# A nanobody against Peptidase M15A, change by change

The nanobody covers a surface of Peptidase M15A from Desulfotignum made of short helical stretches and neighbouring loops, where aromatic and small nonpolar side chains lie among charged ones. Nothing here is measured: the structures are predicted, and each verdict on binding comes from assessing a predicted interface.

Target sequence: MTNSISINWADYFPYLQPHEFVCNCTQKCGLQNMTKEHMDRLYAARVFVDKEGVKFDIISGSRCGPWNQHEGGSFSSDHLTGEGTDIFVPGSRHRFLILEALMKAGFRRIGIGRTFLHAGSAGRNPQEVCWLY

Starting nanobody: QVQLQESGGGLEQPGGSLRLSCATSGVTSDLDLLGWYRQAPGKQRELVATFLRDDTIVYADFVEGRFTISRDNAKNTVYLQMNGLRPEDTAVYYCHAVQVVVGRPPLGRYWGQGTQVTVSS

Predicted structure:
């Protein structure tokens, strides 16, 4: 019973706040199911990049099933279980620093998009992987 | 191991003052967060005030200027001066520290045992 109770968001203040992770679906379902282990990694990554003075903009956290399908996500997507986060990457320096921070924070699943990085924690999915979108 | 020991709690009347102290030990590298949280009966714990690594101070909105966080690095102690106490400040006050590290798990969270603050209604 690891994900049946909401995390205490006071543990991530001021660096990460719950509104940043709510599902982006058009029905405004309000899903926010982020997990402790994933959020602890994100907290560490956020602190690493804070020391570098770059923005850590969350663009996707939790996804409901319909929204995950809309976004082209797989049925096993990290986002479905609160174990996936996409972070905006506006340029090459930001990409390097955020990627470095994610690795230092122990993320073992990293997706590289043109304008974002995906940080994944779901143990059901392949580990020690880095892919291109 | 980071260890935290709070003291200074007690019973006060509305409008009174208390000073909480938290002695820290076992710190082998800089802390990324060191400060105070509280938990009232039936509520989730919430931030009161904290230092961040760069010495930035963050206060919760409910503090409204009544509490001041400070520290004495030579004594490894962080303080919370609580003035203008109200019955709604009644809670267990916890010292809390965070160290972010490279690795898995990527951080340590440390809590003291807590000190009870009671403000009569």
């Amino acid at each position: 019973m690891t994900n049946s109770i909401s995390i205490n968001w006071a543990d991530y203040f001021p660096y990460l706040q719950p509104h940043e992770f709510v599902c982006n679906c058009t029905q405004k379902c309000g899903l926010q199911n982020m997990t402790k282990e994933h959020m602890d990694r994100l907290y560490a990554a956020r602190v690493f990049v804070d020391k570098e003075g770059v923005k850590f903009d969350i663009i996707s956290g939790s996804r409901c099933g319909p929204w995950n399908q809309h976004e082209g996500g797989s049925f096993s997507s990290d986002h479905l279980t609160g174990e996936g986060t996409d972070i905006f990457v506006p340029g090459s320096r930001h990409r390097f620093l955020i990627l470095e921070a994610l690795m230092k924070a122990g993320f073992r699943r990293i997706g590289i998009g043109r304008t974002f990085l995906h940080a994944g924690s779901a143990g059901r999915n392949p580990q020690e992987v880095c892919w291109l979108y | 191991q980071v260890q935290l020991q709070e003291s200074g709690g007690g019973l006060e009347q509305p409008g009174g003052s208390l000073r909480l102290s938290c002695a820290t030990s076992g710190v082998t590298s800089d802390l990324d967060l060191l400060g105070w949280y509280r938990q009232a009966p039936g509520k989730q714990r919430e931030l009161v005030a904290t230092f961040l690594r760069d010495d930035t101070i963050v206060y919760a909105d409910f503090v409204e200027g009544r509490f001041t966080i400070s520290r004495d690095n030579a004594k490894n102690t962080v303080y919370l001066q609580m003035n203008g106490l109200r019955p709604e400040d009644t809670a267990v006050y916890y010292c809390h520290a965070v160290q972010v590290v490279v690795g898995r798990p990527p951080l340590g969270r440390y809590w003291g045992q807590g000190t009870q603050v009671t403000v009569s209604s």

Numbering runs sequentially along each chain rather than following an antibody scheme. Every change is in the nanobody, and each mutant is compared with the template, the best design so far.

## 1. Positions 106 and 107

In CDR3, Pro106 rests on the target's Arg41, Ala44 and Ala105, and Leu107 on its Asp40 and Tyr43. What happens with valine in place of Pro106 and histidine in place of Leu107?

The modelled interaction gets much weaker, and no reliable pose emerges. Losing proline's rigidity or leucine's nonpolar surface could be responsible.

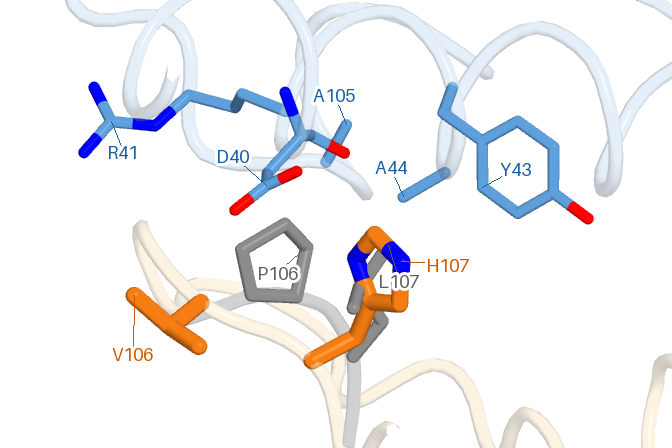
Valine 106 and histidine 107 near the target's Arg41, Tyr43 and Ala44, with old side chains gray, new ones orange and target residues blue. These views use one predicted model apiece and draw its polar contacts as dashes; the text goes by what most predictions agree on, which may be fewer bonds.

## 2. Positions 33 and 103

Leu33 in CDR1 grazes the target's Phe13 and Tyr43, while Gly103 in CDR3 hydrogen-bonds, backbone to backbone, with its Lys104. How does phenylalanine in place of Leu33 fare, with aspartate in place of Gly103?

This mutant's modelled interaction is far weaker. Its placement is uncertain, so contacts cannot tell us why.

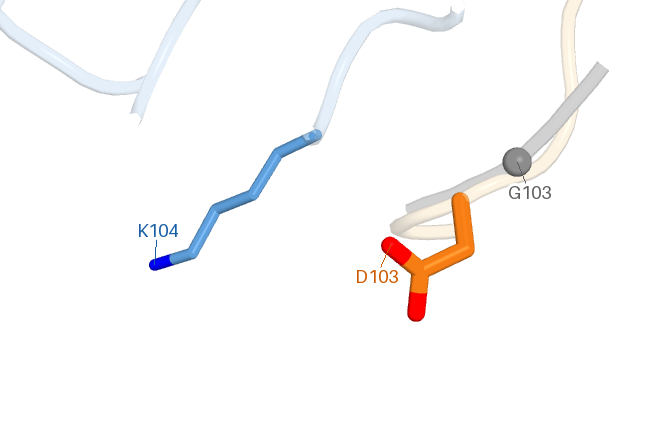
Aspartate 103 and the target's Lys104, with the mutant laid onto the template's pose.

## 3. Positions 52 and 109

Leu52 in CDR2 touches the target's Pro14. Arg109 in CDR3 bonds to the target's Asp11 backbone and pairs with its Asp40. What follows from methionine in place of Leu52 and tyrosine in place of Arg109?

The modelled interaction weakens sharply, leaving no dependable pose. Tyrosine cannot form arginine's salt bridge, a plausible cost.

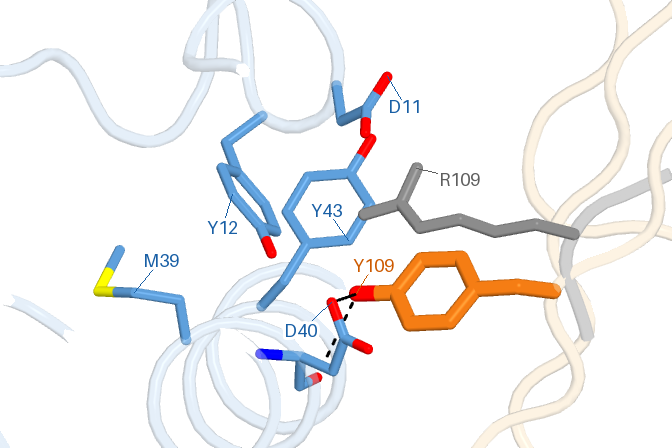
Tyrosine 109 with the target's Asp11, Asp40 and Tyr43.

## 4. Positions 102 and 109

Val102 in CDR3 lies against the target's Phe48 and Lys104, and Arg109 still engages its aspartates. What about glutamate in place of Val102 and histidine in place of Arg109?

Again the modelled interaction gets much weaker, with no trustworthy pose. Histidine is short and mostly neutral, and glutamate would bring charge against an aromatic ring. Either could hurt.

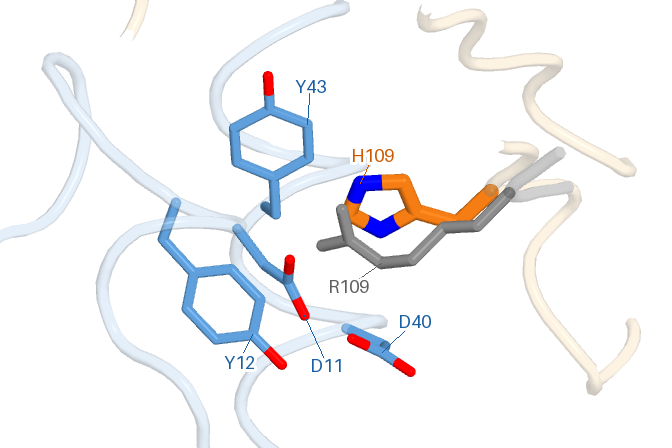
Histidine 109 with the target's Asp11, Asp40 and Tyr43.

## 5. Positions 32 and 103

Asp32 in CDR1 touches the target's Val47 and pairs with its Lys51; Gly103 bonds to its Lys104 backbone. What comes of phenylalanine in place of Asp32 and arginine in place of Gly103?

The result is a far weaker modelled interaction and no settled pose. The missing acid may matter, as may a long side chain where glycine had none.

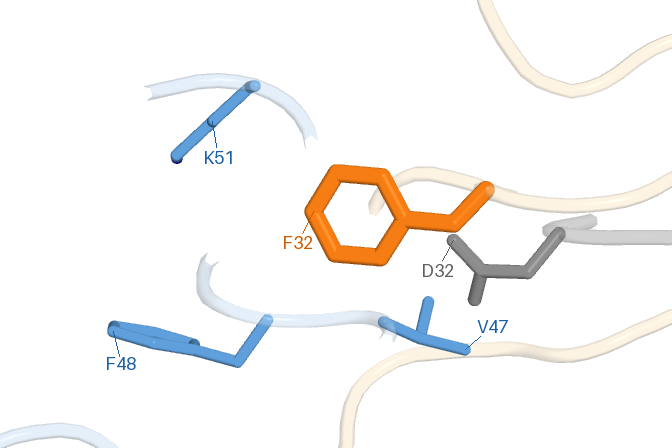
Phenylalanine 32 with the target's Val47, Phe48 and Lys51.

## 6. Positions 33 and 58

Leu33 only brushes the target's Phe13 and Tyr43, and Val58 in CDR2 sits on that same phenylalanine. What do arginine in place of Leu33 and alanine in place of Val58 do?

The modelled interaction gets stronger, and this mutant becomes the template. Arg33 hydrogen-bonds to the target's Ala10 and Phe13 backbone and to its Tyr43, which it also lies against. Ala58 keeps valine's contact. The target's Asp11 gains bonds to the nanobody's Tyr37 and Arg109, though Asp32 and Arg45 lose their salt bridges. Arginine's reach probably helps, but the changes are not tested separately.

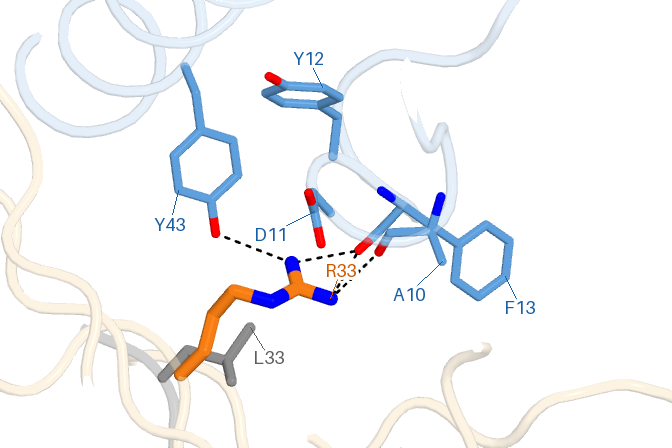
Arginine 33 with the target's Ala10, Phe13 and Tyr43.

## 7. Positions 101 and 102

Val101 skims the target's Phe48 and Lys104, while Val102 sits firmly on both. How does CDR3 take methionine in place of Val101 and aspartate in place of Val102?

The modelled interaction gets weaker. Met101 finds no lasting partner, Asp102 hardly reaches the lysine, Val100 leaves the target's Phe48, and Gly103 loses its backbone bond. As with glutamate earlier, an acid seems ill suited to this nonpolar contact.

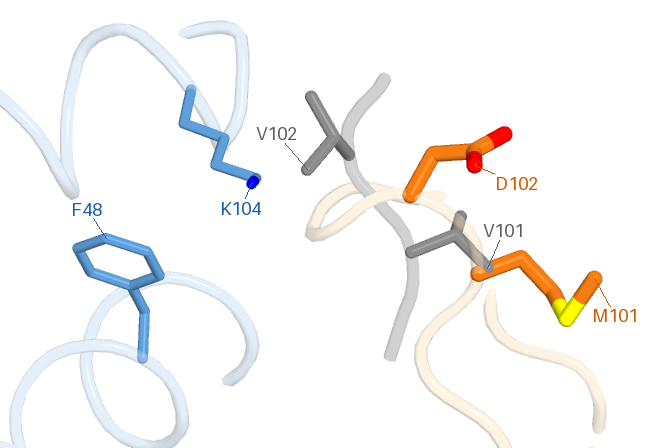
Methionine 101 and aspartate 102 with the target's Phe48 and Lys104.

## 8. Positions 58 and 106

Ala58 touches the target's Phe13, and Pro106 its Arg41, Ala44 and Ala105. What is the effect of lysine in place of Ala58 and glutamine in place of Pro106?

A much weaker modelled interaction results. Lys58 touches the target's Phe13 and Pro14, but Gln106 holds no steady contact. Proline's compact ring probably suits the two alanines and shapes the loop.

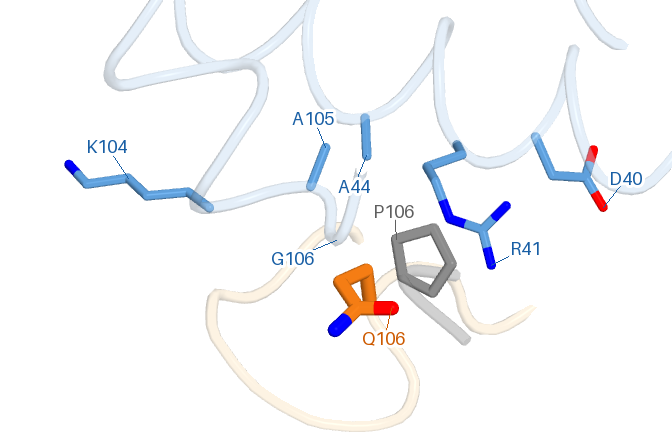
Glutamine 106 with the target's Arg41, Ala44 and Ala105.

## 9. Positions 53 and 104

Arg53 in CDR2 lies on the target's Val47 and Lys51, and Arg104 in CDR3 on its Gly106 and Arg108. What happens with valine in place of Arg53 and aspartate in place of Arg104?

The modelled interaction strengthens, giving a new template. Val53 settles on the target's Tyr15 and Val47, and Asp104 forms a salt bridge with its Arg41. Both arginines sat near positive charges, so relief of repulsion is a likely shared benefit.

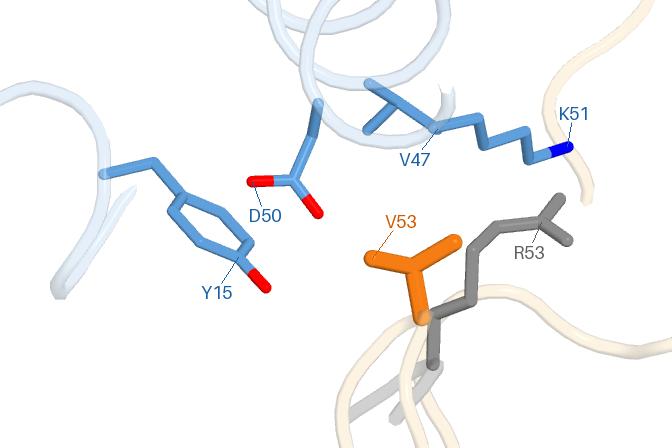
Valine 53 with the target's Tyr15, Val47 and Lys51.

## 10. Positions 100 and 104

Val100 in CDR3 nestles among the target's Tyr43, Ala44, Val47 and Phe48, and Asp104 pairs with its Arg41. What about alanine in place of Val100 and glutamate in place of Asp104?

The modelled interaction gets far weaker. Neither new residue keeps a steady contact, and Pro106 leaves the target's alanines. Alanine may be too small for this patch, though glutamate could share the blame.

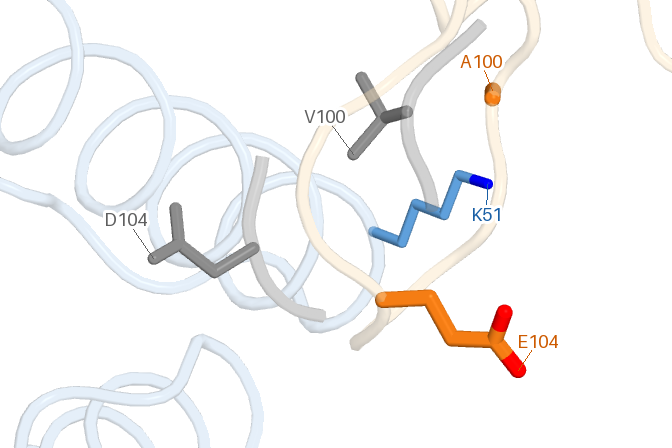
Alanine 100, glutamate 104 and the target's Lys51, with the template laid onto the new pose.

## 11. Positions 54 and 104

Asp54 in CDR2 sits near the like-charged Asp50 of the target, while Asp104 pairs with the target's Arg41. What follows from glycine in place of Asp54 and glutamate in place of Asp104?

The modelled interaction weakens greatly, and no credible pose remains. Glycine may loosen CDR2, or the longer acid may disturb CDR3.

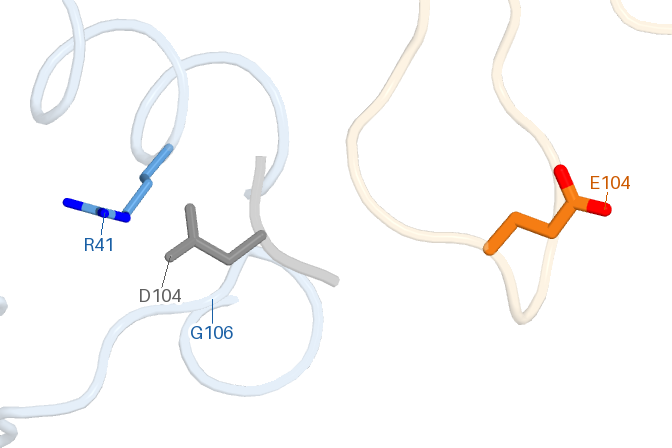
Glutamate 104 with the target's Arg41 and Gly106, the mutant laid onto the template's pose.

## 12. Positions 100 and 102

Both valines touch the target's Phe48, with Val100 also on its Tyr43, Ala44 and Val47, and Val102 on its Lys104. How do leucine in place of Val100 and isoleucine in place of Val102 fare?

The modelled interaction is much weaker. Leu100 loses the target's Tyr43, and Ile102 its Phe48. Both remain nonpolar, so shape appears to matter too.

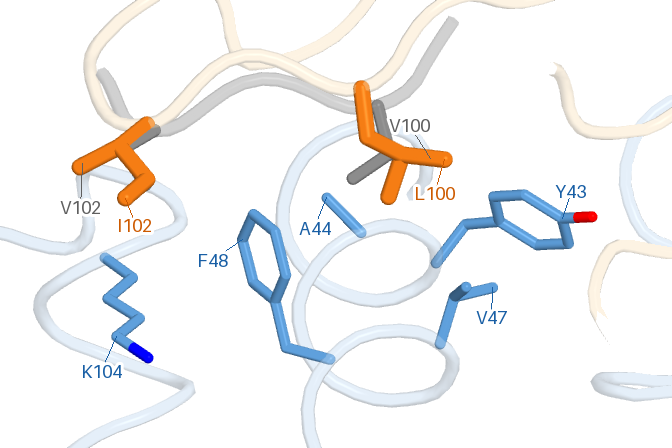
Leucine 100 and isoleucine 102 with the target's Tyr43, Val47, Phe48 and Lys104.

## 13. Positions 103 and 104

Gly103 bonds to the target's Lys104 backbone, and Asp104 to its Arg41. What comes of leucine in place of Gly103 and tyrosine in place of Asp104?

This time the modelled interaction gets weaker. Leu103 keeps the backbone bond and adds packing, but Tyr104 has no steady partner, and Pro106 slips off the target's alanines. The lost salt bridge and a shifted loop are likely causes.

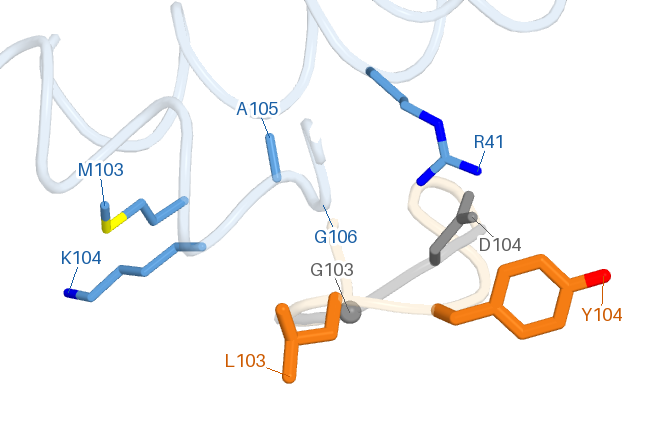
Leucine 103 and tyrosine 104 with the target's Arg41, Lys104 and Ala105.

## 14. Positions 33 and 104

Arg33 bonds to the target's Ala10, Phe13 and Tyr43, and Asp104 to its Arg41. What do asparagine in place of Arg33 and glutamate in place of Asp104 do?

They leave the modelled interaction far weaker and the pose unresolved. Asparagine is probably too short to span arginine's partners, although glutamate again clouds the reading.

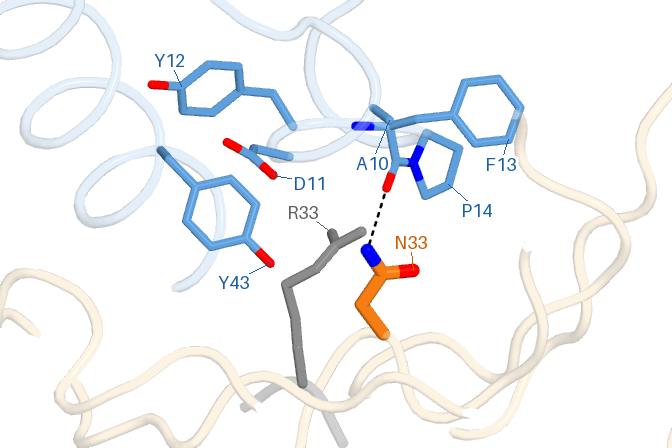
Asparagine 33 with the target's Ala10, Phe13 and Tyr43.

## 15. Positions 56 and 108

Neither Thr56 in CDR2 nor Gly108 in CDR3 touches the target consistently. What is the effect of arginine in place of Thr56 and leucine in place of Gly108?

The modelled interaction gets stronger, and the mutant takes over as template. Arg56 forms a salt bridge with the target's Asp50, and Asp32 regains the target's Lys51, although Val53 leaves its Val47. The charge pairs probably help; Leu108 has no steady contact, so its role is unclear.

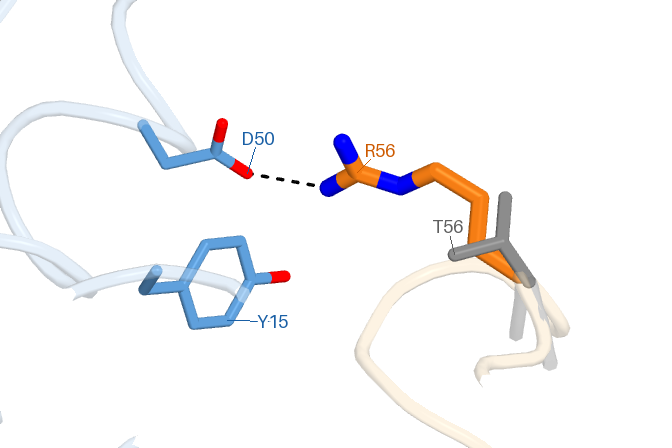
Arginine 56 with the target's Tyr15 and Asp50.

## 16. Positions 100 and 104

Val100 occupies the target's patch from Tyr43 to Phe48, and Asp104 pairs with its Arg41. What happens with tyrosine in place of Val100 and glutamate in place of Asp104?

The modelled interaction weakens markedly. Both new residues keep the old partners, but Val102 loses the target's Phe48, Pro106 its Ala44, and Asp32 its Lys51. Extra bulk may displace these neighbours. Every mutant carrying Glu104 fares much worse, yet none isolates it.

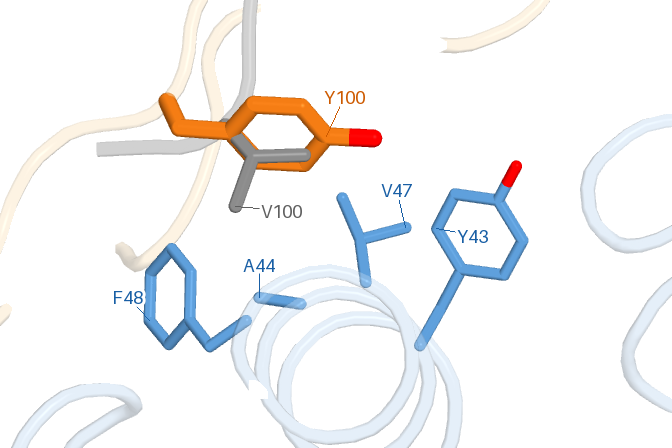
Tyrosine 100 with the target's Tyr43, Ala44, Val47 and Phe48.

## What this target wants

The best design is mutant 15, carrying Arg33, Val53, Arg56, Ala58, Asp104 and Leu108. Its modelled interaction is far stronger than the starting nanobody's, and its interface is confidently predicted.

Final nanobody: QVQLQESGGGLEQPGGSLRLSCATSGVTSDLDRLGWYRQAPGKQRELVATFLVDDRIAYADFVEGRFTISRDNAKNTVYLQMNGLRPEDTAVYYCHAVQVVVGDPPLLRYWGQGTQVTVSS

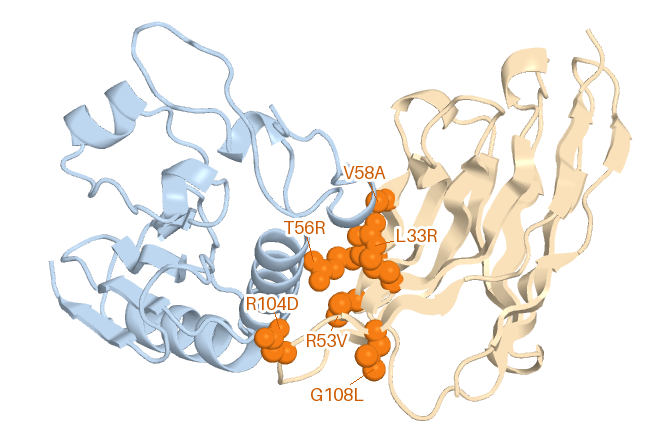
The final complex, target pale blue and nanobody pale orange, with changed side chains as orange spheres.

The predictions favor compact nonpolar residues in CDR3: Val100 and Val102 around the target's Phe48, and Pro106 and Leu107 around its Ala44, with Gly103 bonding to its Lys104 backbone. Nonpolar Leu47, Leu52 and Ala58 cover the target's Phe13 and Pro14, while Arg33 and Tyr37 hydrogen-bond to nearby backbone.

Around this core they favor opposite charges: Arg109 for the target's Asp11 and Asp40, Arg56 for its Asp50, Asp32 for its Lys51, and Asp104 for its Arg41.

They argue against positive charge at nanobody positions 53 and 104, acids at 102, resizing Val100, lengthening Asp104, and replacing Gly103, Pro106 or Arg109. Since all changes come in pairs, each single-position preference remains an inference.